Designing a minibinder against an AbiEi antitoxin domain

The surface this binder covers is a patch of helices and connecting loops, rich in hydrophobic side chains and dotted with lysines. It belongs to the transcriptional regulator AbiEi antitoxin N-terminal domain-containing protein from Pseudomonadota. All structures and binding outcomes here are predicted from modelled interfaces, and none is measured.

Target sequence: MPEGAGFDQLDMVFQGLASLSPRKLMALLSNCRKVKVIRLFFVFADRHGHAWLKHLDKSKLDFGKGDRQLVKGGKIHPTYRITVPTEFVTMGQGSDDA

Starting binder, 93 residues: QEEEELEEIIEIFMRIIRAIIARIRRSRRTSNEDIQFALAVIALAFADFIVSNGYGDDDDDDDDDEEEDEDEMRSILRQLQEAYEVLRRILNQ

The two are predicted to dock like this:
């Protein structure tokens, strides 16, 4: 499998997540024990800025420590400190991101 | 030990996705919120797939995807894509 596979699909799924229950989502995320998965979730969630995002309590989730590498040649996300393709380091809504 | 947790997490996601889709197919009055939650589970399953398949075998990371069969990985991707397409069609109705 190509190492970059799935990022565009993931972004597309997140773009469509307009109406989520924060409580159900927190329960789902709390069952996720992989630091990289939690970080990647929020990288893409932040890109779209849906209303439910501000109701998530990140302090209850384990983001781990230090920087994490997920892709070769990408950029480390300044907030979640995981490498992603460069286009996903910037916000994905309402701007001229190229 | 952690390998078992990785497989269990993916299996849990797939079980949840299949249960939600089955419920949506049986019900004529499925809320957009239920469909959106199923899509969130699919998003997490995609994220888990990316993490398991990604560059992360260096330092502080627990890289345990050597036990995964290539056919099993392709099957998981196919199931995720099928589930996504089903839910997208329902949302567009």
């Amino acid at each position: 499998m190509p190492e970059g596979a799935g990022f565009d699909q993931l972004d597309m799924v997140f773009q469509g997540l307009a109406s989520l229950s924060p409580r159900k989502l927190m329960a789902l995320l709390s069952n996720c024990r992989k630091v990289k998965v939690i970080r990647l979730f929020f990288v893409f969630a932040d890109r779209h800025g849906h209303a439910w995002l501000k109701h998530l309590d990140k302090s209850k989730l384990d983001f781990g420590k230090g920087d994490r590498q997920l892709v070769k040649g990408g950029k480390i996300h300044p907030t979640y400190r995981i490498t992603v393709p460069t286009e996903f380091v910037t916000m994905g809504q309402g701007s001229d991101d190229a | 030990q952690e390998e078992e947790e990785l497989e269990e997490i993916i299996e849990i996601f797939m079980r949840i996705i299949r249960a939600i889709i089955a419920r949506i197919r049986r019900s004529r009055r499925t809320s957009n919120e239920d469909i959106q939650f199923a899509l969130a589970v699919i998003a997490l399953a995609f994220a888990d797939f990316i993490v398991s398949n990604g560059y992360g075998d260096d330092d502080d990371d627990d890289d345990d995807d050597e036990e995964e069969d290539e056919d099993e990985m392709r099957s998981i991707l196919r199931q995720l894509q099928e589930a996504y397409e089903v839910l997208r069609r329902i949302l567009n109705q």

The binder lays its second helix across the patch. Substitutions always refer to the binder, and each mutant is made from, and compared with, the best design so far.

1. What happens when Q36→E, F37→L and A40→N enter the second helix together? Prediction: binding is greatly reduced, and no reliable complex emerges. Q36 normally hydrogen-bonds to the backbone of target G16, A18 and S19, while F37 lies against target K24 and L28, and A40 against target L20. Glutamate lacks glutamine's hydrogen-bond donor, and asparagine brings polarity to a hydrophobic spot. Either could be costly.

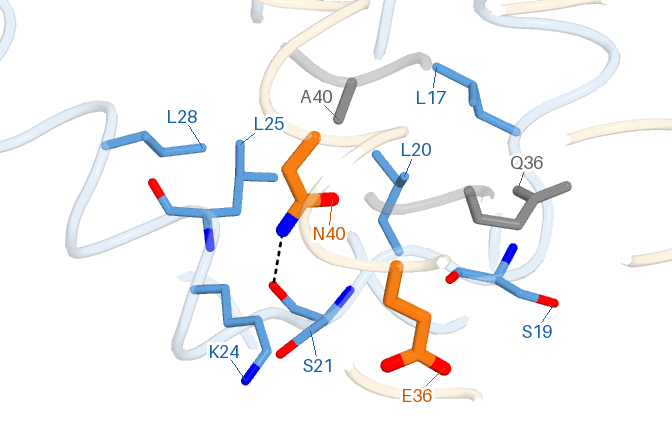
Q36→E and A40→N near target S19 and L20, with old side chains gray, new ones orange and target residues blue. Dashes in these pictures mark polar contacts in a single prediction; a bond that most other predictions lack is treated as absent in the text.

2. How does the binder fare with L6→I, F37→Y and Y84→F? Prediction: binding is essentially unchanged. Residue 6 moves from target K34 to M1, Y37 keeps target K24 but leaves L28, and residue 84 lets go of target V13. Fresh contacts from the first helix to target P2 and Q9 may offset the losses. The starting design stays.

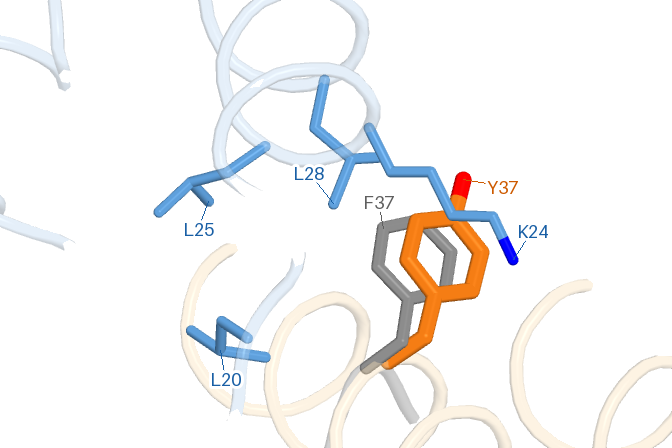
F37→Y beside target K24 and L28.

3. Do E33→N, L39→M and N53→L make a difference? Prediction: binding remains about the same. N33 gains a hydrogen bond to target K24, residue 39 still only grazes target V13 and L17, and residue 53 stays clear of the target. Binder Q36 loses its hold on target G16 and L17, so the gain may simply be traded away.

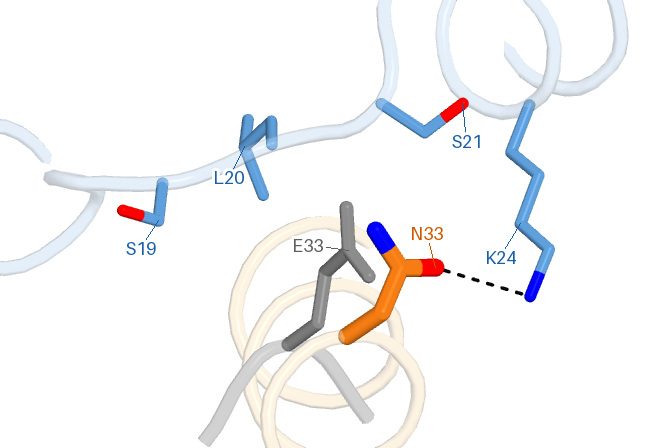
E33→N near target S19, S21 and K24.

4. What about A47→T with G54→N? Prediction: the pair leaves binding roughly unchanged. Threonine reaches target V37, L40 and F41, filling space that alanine scarcely uses, and N54 meets target L70. However, binder Q36 loses backbone hydrogen bonds to target G16 and A18, which may cancel the added packing.

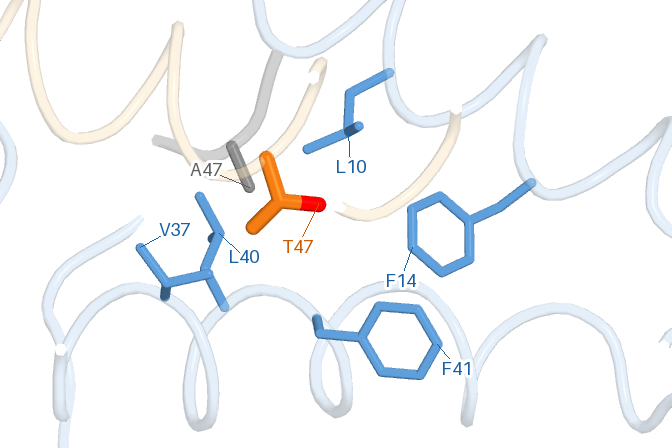
A47→T among target V37, L40 and F41.

5. What follows from the larger side chains of A40→L, L44→F and V51→M? Prediction: binding is sharply reduced, with no dependable placement of the binder. The original residues all touch the target: A40 at L20, L44 at L28, L29 and F41, and V51 at K36 and V37. Crowding is a plausible cause, though no single substitution can be blamed.

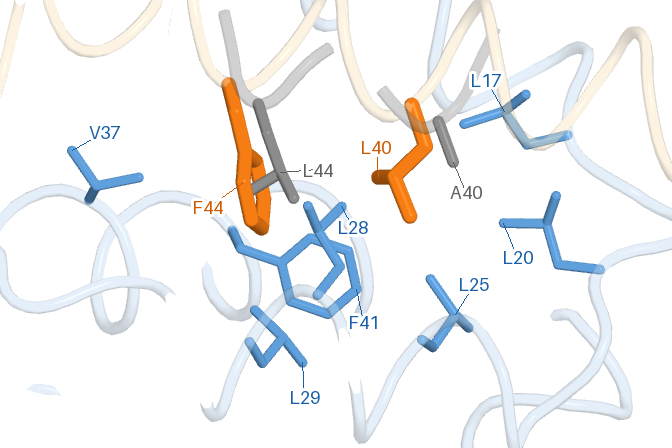
A40→L and L44→F near target L20, L28, L29 and F41.

6. Where do E5→Q, F37→Y and S52→A lead? Prediction: there is no clear change in binding. The salt bridge from binder E5 to target R33 disappears, as does the hydrogen bond from binder S52 to target K34, suggesting that neither is essential. Y37 retains target K24 and L28, so either aromatic ring seems acceptable here.

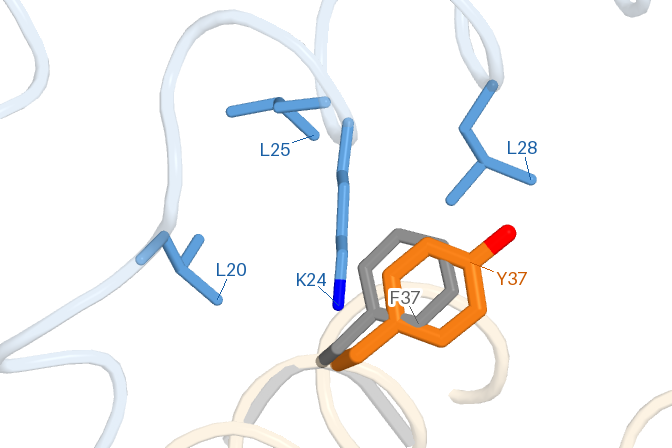
F37→Y alongside target L20, K24 and L28.

7. How does the pairing of V51→M and Y55→L turn out? Prediction: binding is reduced by a wide margin, and the model cannot settle on a complex. Methionine lengthens a side chain already resting against target K36 and V37. Leucine removes the ring of a residue that lies along target V71 and K72. Both mutants carrying M51 fare badly, but it is never tested alone.

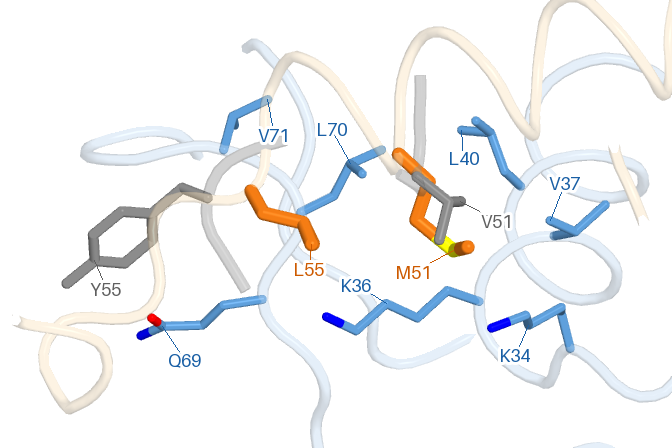
V51→M and Y55→L near target K36, V37, L70 and V71.

8. What is the effect of L39→F and L44→N? Prediction: a large reduction in binding, again without a trustworthy complex. L39 only skims target V13 and L17, whereas L44 nestles among target L28, L29 and F41. Burying a polar amide in that oily pocket seems the likelier problem, although the added ring at 39 may contribute.

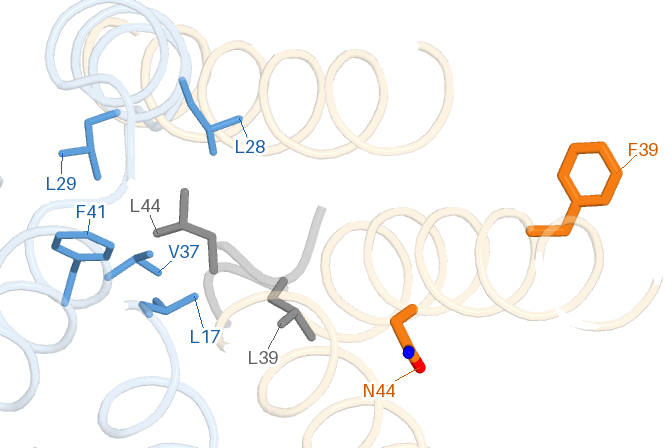
L39→F and L44→N, overlaid on the earlier design's pose, near target L17, L28, L29 and F41.

9. What do A47→T, N53→I and L91→R do together? Prediction: binding is improved, and this mutant becomes the best design so far. T47 again reaches target V37, L40 and F41, I53 makes no lasting contact, and R91 brushes target G16. Binder N32 gains a hydrogen bond to target S19, and binder Y55 engages target G6 and F7. Since T47 brings no net gain in mutant 4, the credit belongs to the combination.

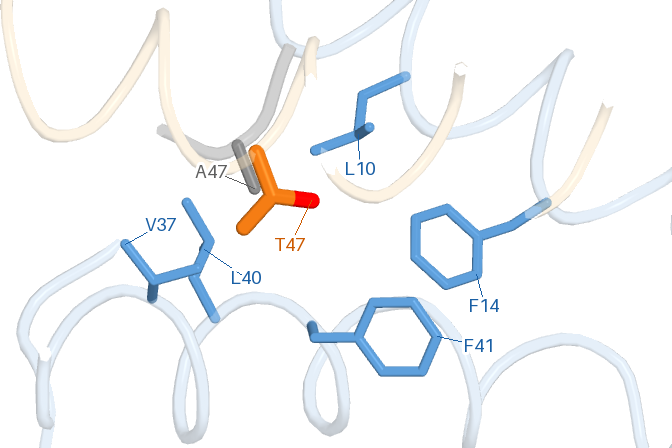
A47→T in the pocket lined by target L10, F14, V37, L40 and F41.

10. How does this design respond to E2→K and D48→L? Prediction: binding is reduced. Residue 2 still grazes target K34 and residue 48 still touches target V37, but the hydrogen bonds from binder N32 to target S19 and binder Q36 to target G16 vanish. Removing two acids and adding a lysine may suit this positively charged edge of the target poorly.

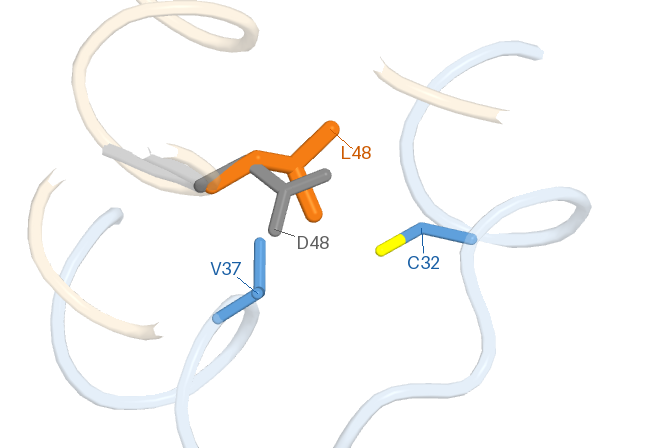
D48→L beside target C32 and V37.

11. And if the substitutions are E2→P, L39→M and V51→A? Prediction: this set reduces binding. P2 in the binder has no stable partner, while M39 settles against target L17. A51 still touches target K36 and V37, presumably filling less space than valine. Binder N32 and Y55 also lose the contacts they gained in mutant 9.

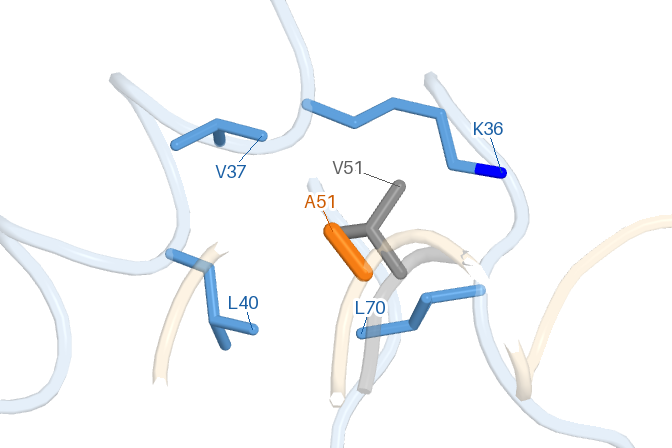
V51→A near target K36, V37 and L40.

12. What comes of E33→L, F37→Q and A43→E? Prediction: binding is severely reduced, and no convincing complex forms. Leucine cannot make the salt bridge that E33 now forms with target K24, and glutamine takes the ring away from target K24 and L28. Glutamate puts a charge where A43 meets target F14, probably a poor place to bury one.

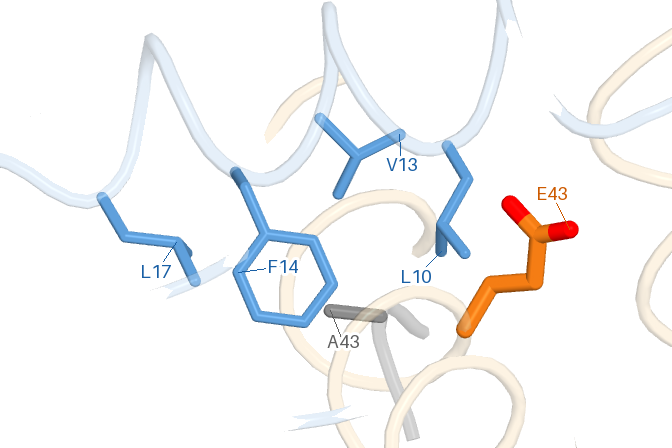
A43→E, overlaid on the earlier design's pose, near target L10, V13 and F14.

13. How do V41→L and F46→Y affect the interface? Prediction: binding comes out reduced. L41 keeps valine's contact with target L28. Residue 46 leaves target V13 for Q9 and L10, hydrogen-bonding to Q9, while binder Y55 loses its hydrogen bond to target G6. The new polar contact apparently does not pay for the rearrangement.

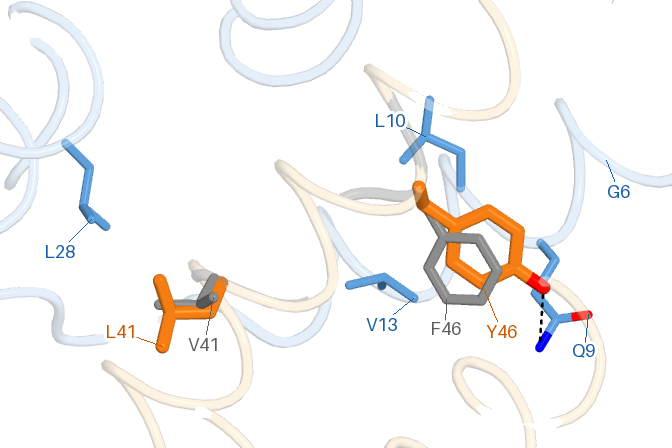
F46→Y and V41→L with target Q9, L10, V13 and L28.

14. What results from F13→N, N32→P and L39→V? Prediction: reduced binding. Residue 13 loses a faint contact with target L28, and V39 rests against target L17. Proline cannot supply the hydrogen bond from N32 to target S19, and binder Q36 slips off target L17, so a looser grip on this loop may be responsible.

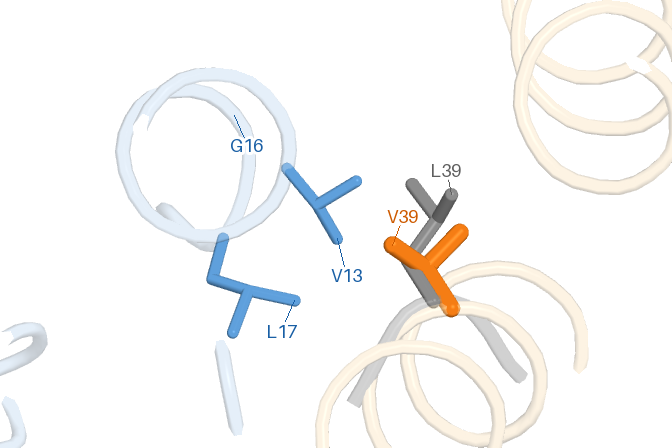
L39→V near target V13, G16 and L17.

15. What happens with I9→D and I42→V? Prediction: binding is improved, and both substitutions are carried forward. Neither isoleucine has a steady target contact. D9 now forms a salt bridge with target K34, whereas V42 only brushes target V13. The charge pair is the likelier explanation, though the two are not tested separately.

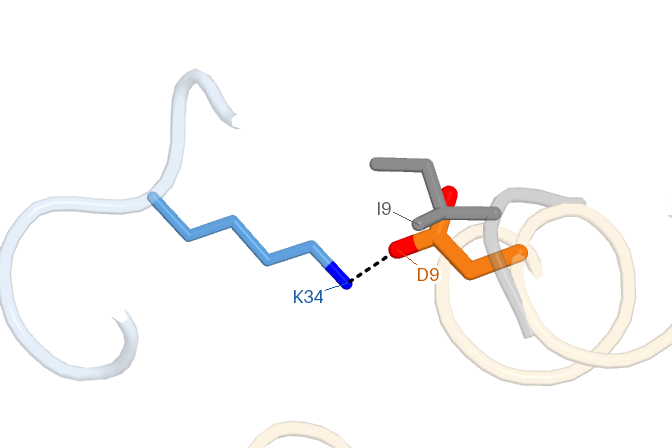
I9→D next to target K34.

16. How do S27→A, F46→M and L77→W play out? Prediction: the trio improves binding, giving a new best design so far. A27 stays off the target, and flexible M46 adds target L10 to its contacts with Q9 and V13. Where L77 has no partner, the broad ring of W77 covers target P2, G6 and Q9. Binder F49 and Y55 also meet target P2, so wider coverage of the target's N-terminus probably helps.

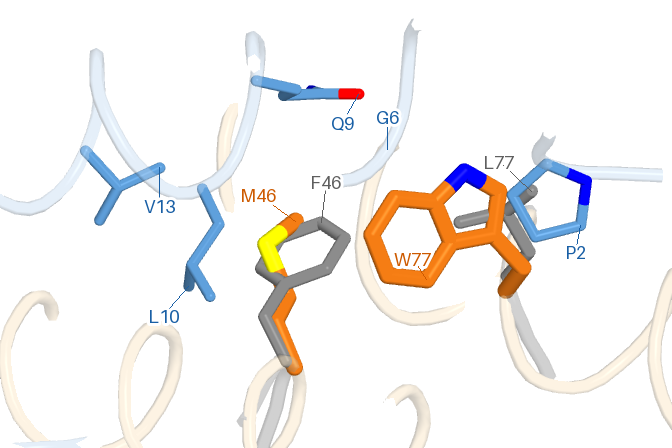
F46→M and L77→W with target P2, G6, Q9, L10 and V13.

17. What is the outcome of A22→R, G54→N and Y84→H? Prediction: binding is greatly reduced. The binder shifts, with N54 against target F7, L70 and V71, H84 away from target V13, and R22 touching no target residue steadily. The salt bridge from binder D9 to target K34 breaks, and binder L44 and F49 lose target L29 and P2, respectively.

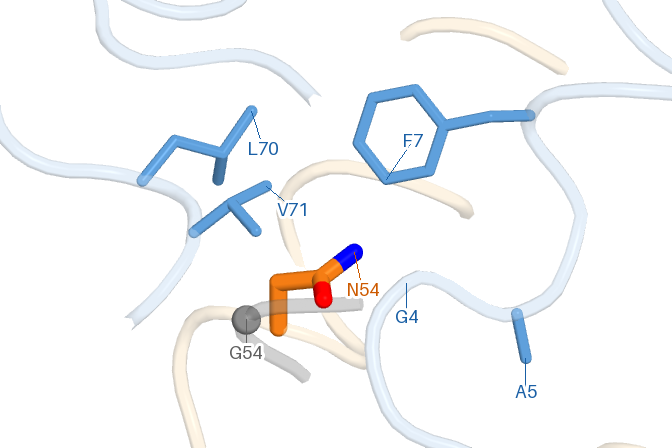
G54→N near target F7, L70 and V71.

18. What if G54→N comes with E5→R and L39→M? Prediction: here binding is reduced. Residues 5 and 39 remain marginal, although arginine brings a like charge near target K34. N54 meets target L70, while binder Y55 leaves target P2. Replacing flexible glycine may reshape this binder loop, a cost that could matter more now than in mutant 4, which lacks the P2 contact.

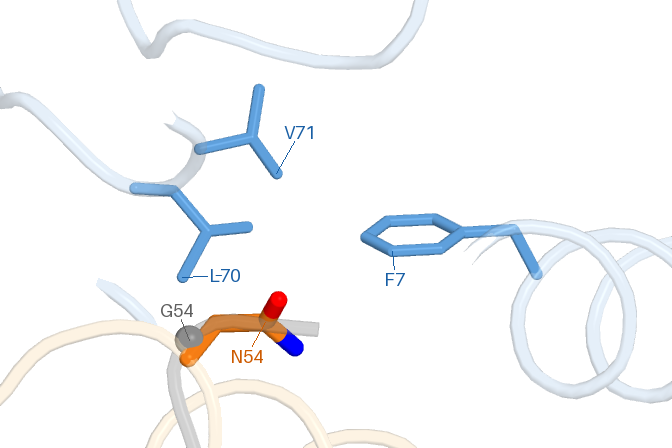
G54→N beside target L70, with F7 and V71 nearby.

19. How do A22→R and G54→N behave on their own? Prediction: binding is strongly reduced, so H84 is not needed for a loss like that of mutant 17. N54 again touches target L70, and binder F49 and Y55 both release target P2. Both large losses involving N54 include R22, but it has no steady target partner, and the contacts do not explain its role.

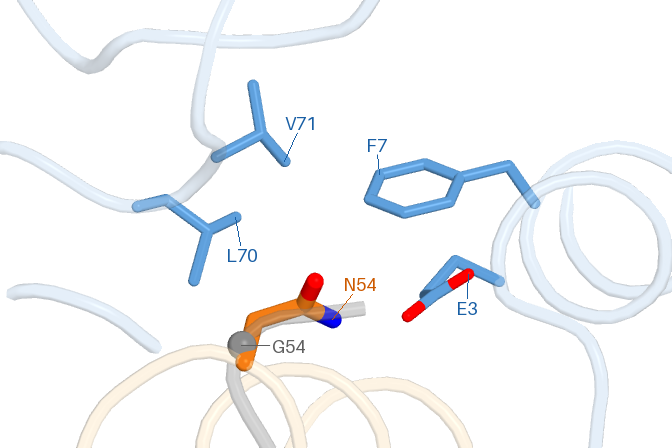
A close-up of G54→N with target E3, F7, L70 and V71.

The best design overall is mutant 16, which carries I9→D, S27→A, I42→V, F46→M, A47→T, N53→I, L77→W and L91→R. Its predicted binding is greatly improved over the start, and its interface is modelled with confidence.

Final sequence: QEEEELEEDIEIFMRIIRAIIARIRRARRTSNEDIQFALAVVALAMTDFIVSIGYGDDDDDDDDDEEEDEDEMRSIWRQLQEAYEVLRRIRNQ

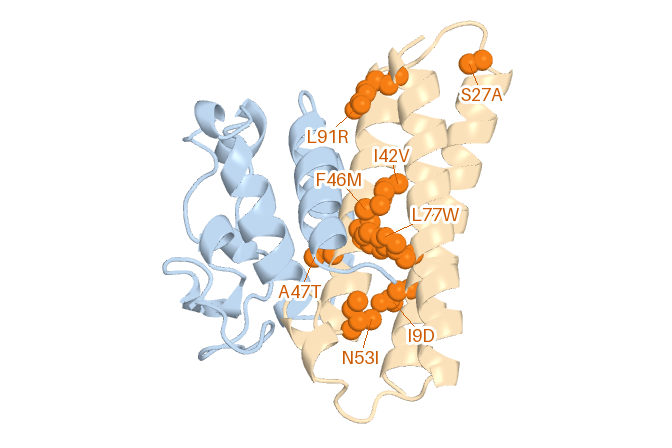
The whole final complex, with the target pale blue, the binder pale orange and side chains that differ from the start as orange spheres.

What does this target want from a binder? The predictions favor a closely fitted, mostly hydrophobic helix face. Small binder residues A40 and A43 sit against target L20 and F14, and binder L44 occupies the pocket of target L28, L29 and F41. Binder V41, T47, I50 and V51 add medium-sized side chains against target L28, V37, L40 and their neighbors. An aromatic ring at binder position 37 covers target K24 and L28.

Around that core, the predictions favor specific polar partners: binder Q36 and N32 for the target loop around S19, binder E33 for target K24, and binder D9 and D48 for target K34. At the target's N-terminus they favor broad coverage from binder M46, F49, Y55 and W77, with glycine kept at position 54.

Because substitutions come in groups, the warnings apply to combinations. The predictions disfavor extra bulk among binder positions 40, 44 and 51, polar or charged groups at 40, 43 and 44, added positive charge near target K34, and R22 together with N54.